Changing a minibinder against a ketoacyl reductase subunit

The target is the beta subunit of 3-ketoacyl-[acyl-carrier-protein] reductase, or possibly one domain of it, an enzyme associated with fatty acid synthesis.

Target sequence: MDDLDNLFAVIQKDKGRLDIVVANAGISLLAPLGSITEEQFDNTFNINVKGVLFTAQKALPLLVDGGSIILMGSVSSVKGHPAASIYSASKASIRSFARCWSVDLKVRKIRVNTLSPGSVETTMLKSAANSGVVKPTFLNDLIGTVPMNRIASVDEISKAAVFLASDDSSYVTGIELFIDGGRGQI

Starting binder, 66 residues: FRKGPDGRSIILVVYDSRDPLAASMVREIENRQAEISAERNRPEGLVVDLILADTATGEIRTITIR

In silico complex, binder last:
């Protein structure tokens, strides 16, 4: 909370307003049911849920009418995966935030949407695949779960974020937009 | 992007550098803004201020894209 208060104080001083907010903070957690600790739950929800809530709420005094809020979800909000229940629940709450906040903020004409990626080709993912630490079939196993038979590029996620941020999506609010190659849709 | 009254669009990205996906998104937003600026022939046109707030480190960076 103190870091968020400092962030918005700096923005108030330096810029005085915001047009668009992207709340992308989050952590993953794998812990099977039966092994989940209170600390794991608290840490995951404090960042993925509480952090997102107060990022959006503290931004509101600076956010202009007609602005856009983009909340980073995940395909995990709708797709079950072993040992992922706490992470998945946290990301499902993000979808709910967008729905409720699009209604709460309708008088201000602020749009609120969730962007939910599947598996994305990142520098970190490439490094892990090439490290020899994971199975040799790691990428092929990952791709095999995706109907489009590939993982997404980071550029493909960015383009969707720009769409939701811009007036190109002027009639889009309260949704979860999946950029997942079909992974969560089947 | 939405153009404010001063010809600026001010975008806040809050991310956690411990999340590899989040770090990749920050890089792509920076790249996308550079591509948009290159496509527009407007020396005095829309200016994008990208404020990058890293929750893991507390770092705040501002990138201005003309």

The site centres on a target strand running from Ile20 to Asn24, with helices on either side. The binder's first strand pairs with it through backbone hydrogen bonds. Nearby, the target offers hydrophobic side chains such as Leu7, Phe8, Ile11 and Leu18, along with the positively charged Lys15 and Arg17. The binder has two further strands and a helix.

Every structure here, and every rise, fall or standstill in binding, is a computer's estimate rather than a measurement. Each variant is built from the best design so far, the incumbent, and compared with it. All swaps are in the binder.

Variant 1 pairs p.Arg2Glu with p.Thr62Ser. Arg2, in the binder's opening loop, only grazes the target's Asp19 and Val64 to Gly66, while Thr62, on the third strand, brushes the target's Lys15. Computed binding holds steady, and the starting design remains the incumbent. Glu2 rests against the target's Asp167, bringing like charges together, and Ser62 is as marginal as the threonine was. The repulsion may matter little in a loop that can move.

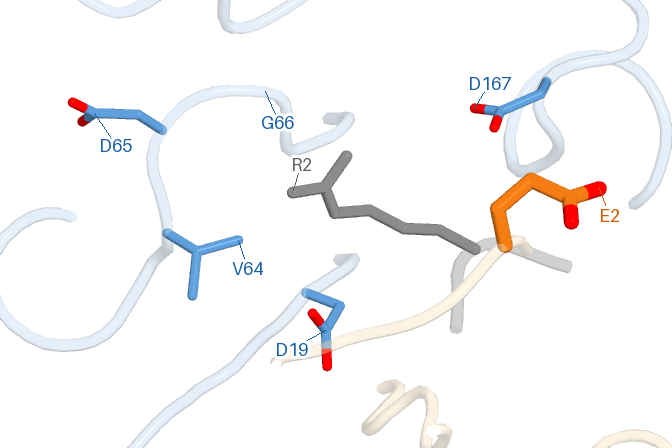
The p.Arg2Glu swap near target Asp19, Val64 to Gly66 and Asp167, with the old side chain gray, the new one orange and target residues blue. The close-ups each come from a single predicted structure, whose polar contacts are dashed; the text follows the consensus of the predictions, so the two can differ.

Variant 2 makes two swaps in the binder's helix, p.Arg27Tyr and p.Glu35Lys. Neither original residue keeps up any contact with the target. There is no real change in computed binding, so both swaps are dropped. The replacements find no lasting partners either, which probably explains why a new aromatic ring and a reversed charge count for so little.

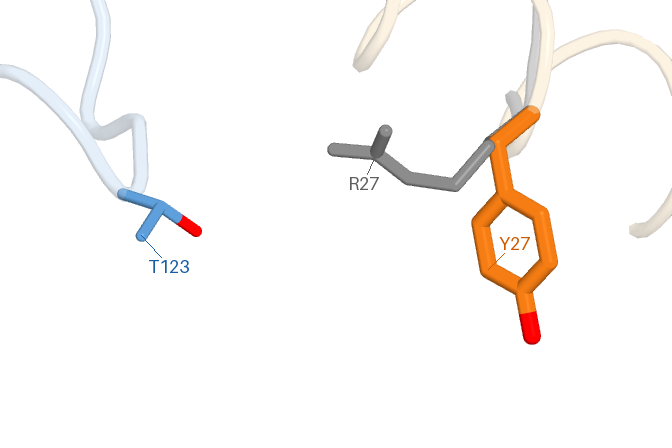
The p.Arg27Tyr swap, shown with target Thr123.

Variant 3 is p.Ile10Val, on the pairing strand. Ile10 lies against the target's Lys15, Arg17 and Leu18, and its backbone hydrogen bonds to the target's Asp19 and Ile20. Computed binding stays level, and the incumbent stands. Valine, one carbon shorter, loses Arg17 but keeps the other packing and the backbone bonds. Both residues are branched hydrophobes well suited to strands, so the essentials seem to survive.

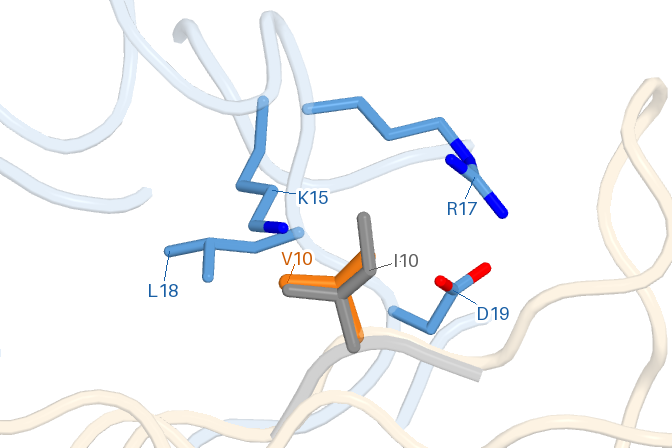
The p.Ile10Val swap among target Lys15, Arg17, Leu18 and Asp19.

Variant 4 tries p.Ile29Met, at a helix position with no regular target contact. The swap leaves computed binding about where it was and is not kept. Methionine is longer and more flexible, but it finds no steady partner. Elsewhere on the helix, Met25 meets the target's Val154 and Arg32 forms a salt bridge with the target's Asp155, to no evident benefit.

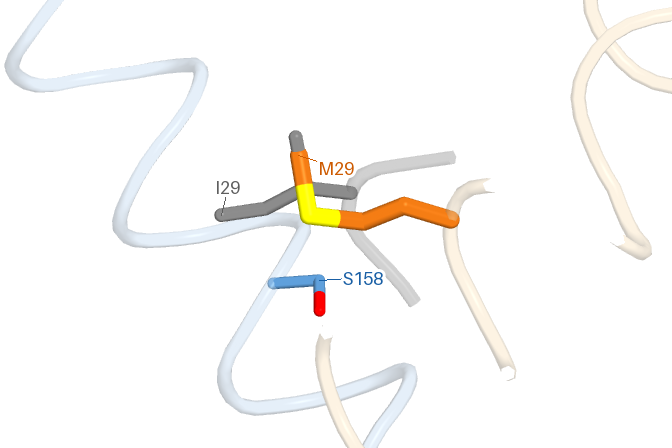
The p.Ile29Met swap, shown with target Ser158.

Variant 5 is p.Asp6Asn. Asp6 sits in the loop before the binder's first strand and forms a salt bridge with the target's Arg17. Computed binding hardly moves, and the incumbent stays. The neutral asparagine only skims Arg17, while the binder's Pro5 now leans on that arginine. The bridge looks dispensable, perhaps because water competes well for charges at the edge of an interface.

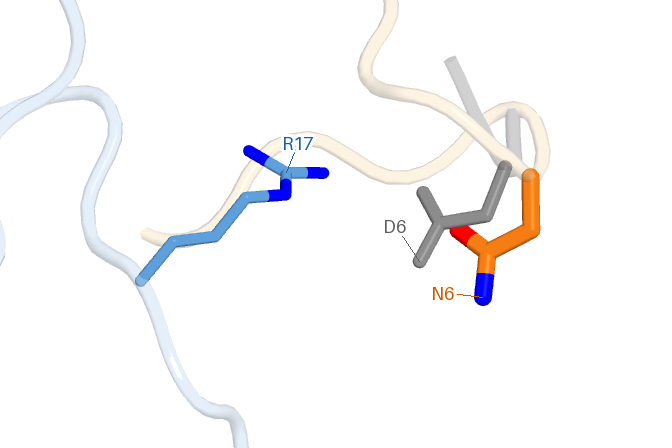
The p.Asp6Asn swap beside target Arg17.

Variant 6 combines p.Tyr15Asn and p.Asp49Gln. Tyr15, on the first strand, lightly touches the target's Asn24 and Ala25. Asp49, on the second, packs against the target's Lys15 and forms a salt bridge with it. The result is a draw in computed binding, and neither swap is adopted. Asn15 hydrogen bonds to the target's Asn24, but Gln49 all but lets go of Lys15. A gain and a loss may cancel, or both may be small.

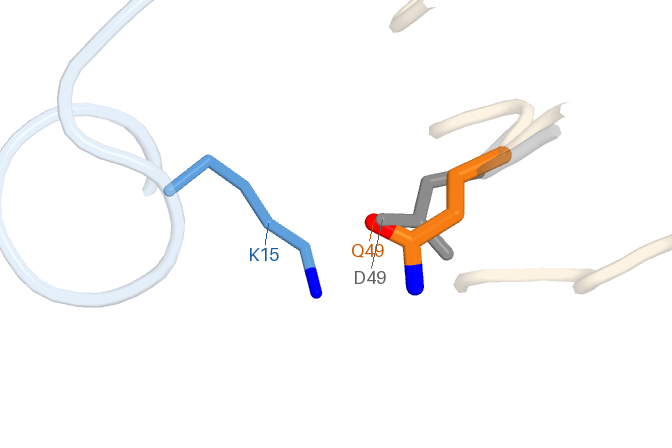
The p.Asp49Gln swap beside target Lys15.

Variant 7 brings p.Glu28Ser to the helix, where the glutamate makes only glancing contact with the target's Ser158. Again computed binding is essentially unchanged, leaving the starting design in place. The new serine packs against Ser158 and hydrogen bonds to it, and the binder's Ser24 adds hydrogen bonds to the same target helix. Such bonds may simply replace ones these polar groups already make with water.

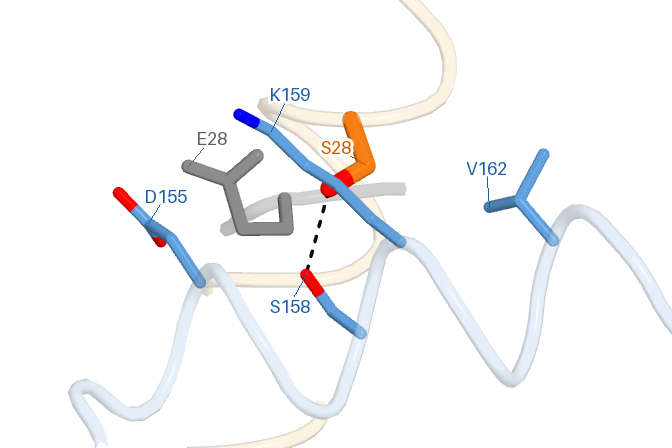
The p.Glu28Ser swap near target Asp155, Ser158, Lys159 and Val162, with the old binder laid onto the new pose.

Variant 8 returns to p.Asp6Asn, this time with p.Arg27Leu. Asp6 bridges to the target's Arg17, and Arg27 has no consistent partner on the target. Computed binding goes neither up nor down, so the incumbent is retained. Neither new residue holds a target contact. This supports the reading that the bridge is optional and that position 27 contributes little.

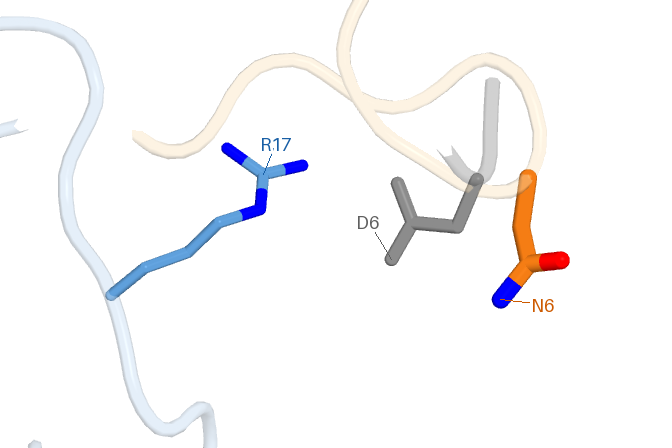
The p.Asp6Asn swap in variant 8, shown with target Arg17.

Variant 9 joins p.Ile10Tyr to p.Ala22Glu. Ile10 packs on the target's Lys15, Arg17 and Leu18, whereas Ala22, in the helix, has no settled contact. Computed binding goes up, and this variant becomes the incumbent with both swaps. Tyr10 keeps the same partners and backbone bonds, and Glu22 just reaches the target's Asn24 and Gly26. The binder's Arg2 also gains a salt bridge with the target's Asp167. An aromatic ring could lie well along lysine and arginine side chains, but this comparison cannot divide the credit between the swaps.

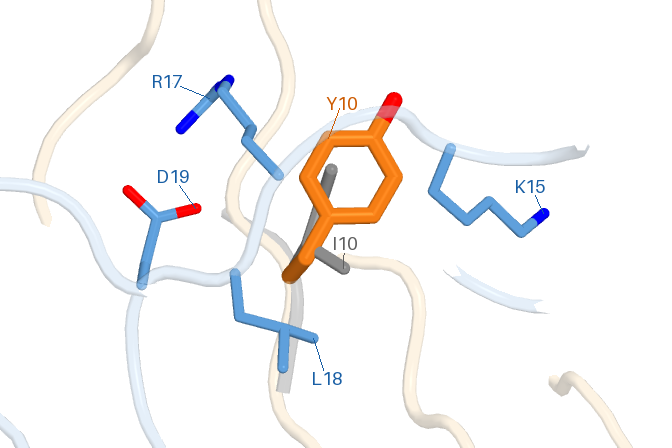
The p.Ile10Tyr swap among target Lys15, Arg17, Leu18 and Asp19.

Variant 10 couples the reversal p.Tyr10Ile with p.Ile60Phe. Tyr10 covers the target's Lys15, Arg17 and Leu18, and Ile60, on the third strand, rests on the target's Leu7 and Val10. Down goes computed binding, and variant 9 keeps its place. Both replacements touch the same target residues as before, so the contacts offer no clear explanation. Losing the tyrosine ring may be the cost, though phenylalanine could also be too bulky at position 60.

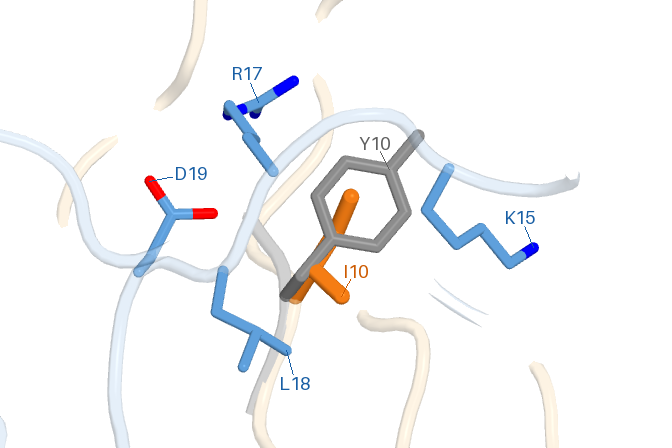
The p.Tyr10Ile swap among target Lys15, Arg17, Leu18 and Asp19.

Variant 11 carries p.Leu12Ile and the reversal p.Glu22Ala. Leu12, on the pairing strand, nestles against the target's Phe8, Ile11 and Leu18, while Glu22 skirts the target's Asn24 and Gly26. Computed binding comes out about even, and the swaps are set aside. Ile12 trades the target's Phe8 for Val21 and preserves the backbone pairing, and Ala22 still brushes Asn24. Giving up the glutamate at no apparent cost suggests that tyrosine mattered more in variant 9, although the swap at position 12 could mask a loss.

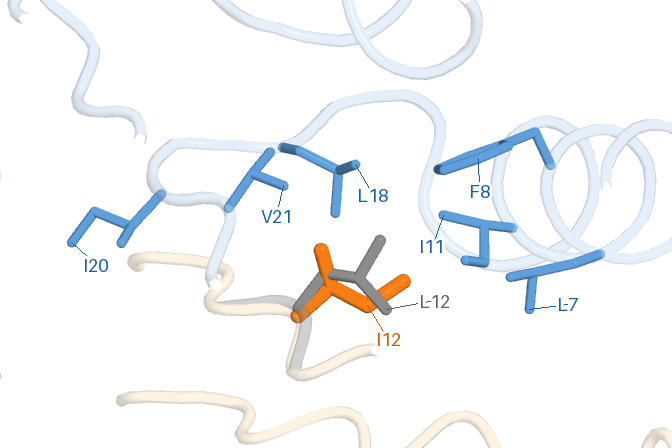
The p.Leu12Ile swap among target Leu7, Phe8, Ile11, Leu18, Ile20 and Val21.

Variant 12 introduces p.Asp6Gln and p.Tyr10Asp. Both original residues meet the target's Arg17, Asp6 through its salt bridge and Tyr10 through packing that extends to the target's Lys15 and Leu18. Computed binding goes down sharply, and the variant is discarded. The binder can no longer be placed reliably, so there are no new contacts to read. Since position 6 has already tolerated losing its charge, suspicion falls on Asp10. Aspartate favors strands poorly and offers little hydrophobic surface, which nearby positive charges may not make up for.

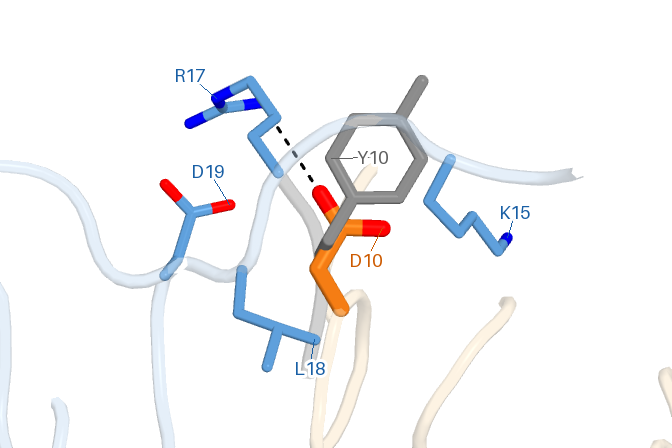
The p.Tyr10Asp swap, shown with target Lys15, Arg17, Leu18 and Asp19.

Variant 13 applies p.Ile11Asn and p.Ile51Glu. The binder's Ile11 packs against the target's Ile20, and Ile51, on the second strand, lies against the target's Lys15 in this incumbent. A steep fall in computed binding follows, so variant 9 stays. The modelling yields no trustworthy arrangement of the complex. Replacing two strand hydrophobes with polar residues plausibly weakens the interface, the binder's own sheet or both, and neither swap can be blamed alone.

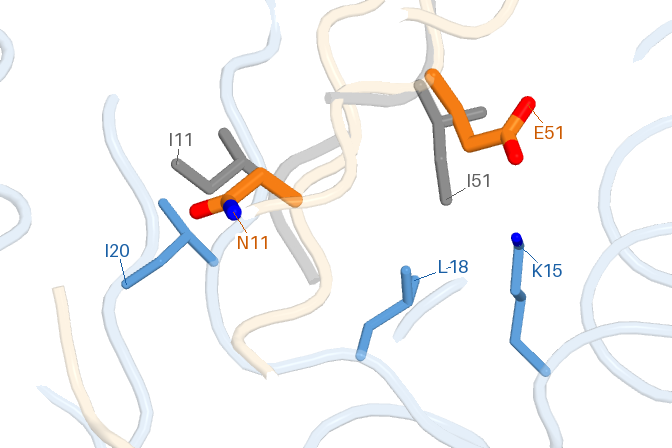
The p.Ile11Asn and p.Ile51Glu swaps, shown with target Lys15, Leu18 and Ile20.

Variant 14 tests p.Arg2Tyr with p.Val26Ile. Arg2 packs on the target's Asp167 and forms a salt bridge with it, and Val26, in the helix, grazes the target's Asn24. Computed binding is little different, and the incumbent carries on. Neither replacement keeps a regular target contact, but the binder's Lys3 takes over the bridge to Asp167. The neighbor may compensate, or the bridge may be worth little.

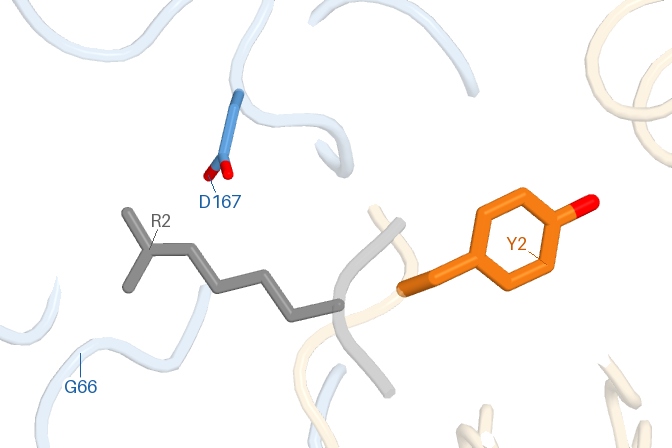
The p.Arg2Tyr swap near target Gly66 and Asp167.

Variant 15 is p.Glu30Met, at a helix position where glutamate has no stable contact with the target. Computed binding goes up by a large margin, making this the new incumbent. Met30 packs on the target's Val22, part of the paired strand. Elsewhere, the binder's Glu22 gains a salt bridge with the target's Lys91 and Met25 settles on the target's Val120, while Phe1 and Arg2 give up packing contacts. Trading a charge for a flexible hydrophobe probably lets the helix settle against a nonpolar surface where glutamate would be costly to bury.

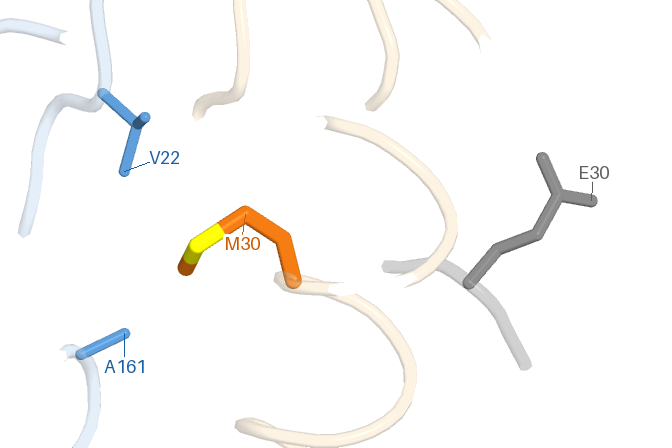
The p.Glu30Met swap near target Val22 and Ala161, with the old binder laid onto the new pose.

The best design overall is variant 15, which carries p.Ile10Tyr, p.Ala22Glu and p.Glu30Met. Its computed binding is far above that of the starting design, and its interface is predicted with confidence.

Final sequence: FRKGPDGRSYILVVYDSRDPLEASMVREIMNRQAEISAERNRPEGLVVDLILADTATGEIRTITIR

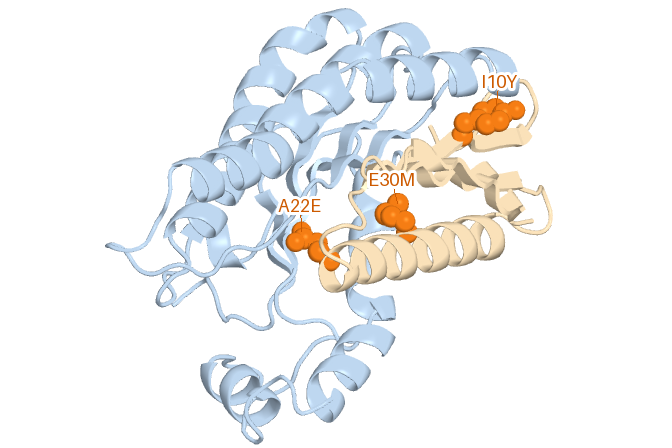
The whole final complex, with the target pale blue, the binder pale orange and side chains that differ from the start as orange spheres.

For this target, the predictions favor a binder whose positions 10 to 14 pair with the target's strand and carry hydrophobic or aromatic side chains. Tyrosine is the preferred choice at position 10, over the target's Lys15, Arg17 and Leu18, though it was never tested alone. Position 11 supplies isoleucine against the target's Ile20, and position 12 accepts leucine or isoleucine beside the target's Ile11 and Leu18. Isoleucines at binder positions 51 and 60 cover the neighboring target helix.

The predictions also favor a binder helix seated on the target, most clearly through methionine at position 30 against the target's Val22. In the final model, the binder's Leu21, Met25, Ile29 and Ile36 add packing on the target's Met124, Val120, Ile157 and Val162, respectively, and Glu22 pairs with the target's Lys91. Salt bridges from binder positions 2, 6 and 49 appear negotiable. The things to avoid are glutamate at position 30 and, judging from paired swaps, aspartate at 10, polar residues at 11 and 51 together, and possibly phenylalanine at 60.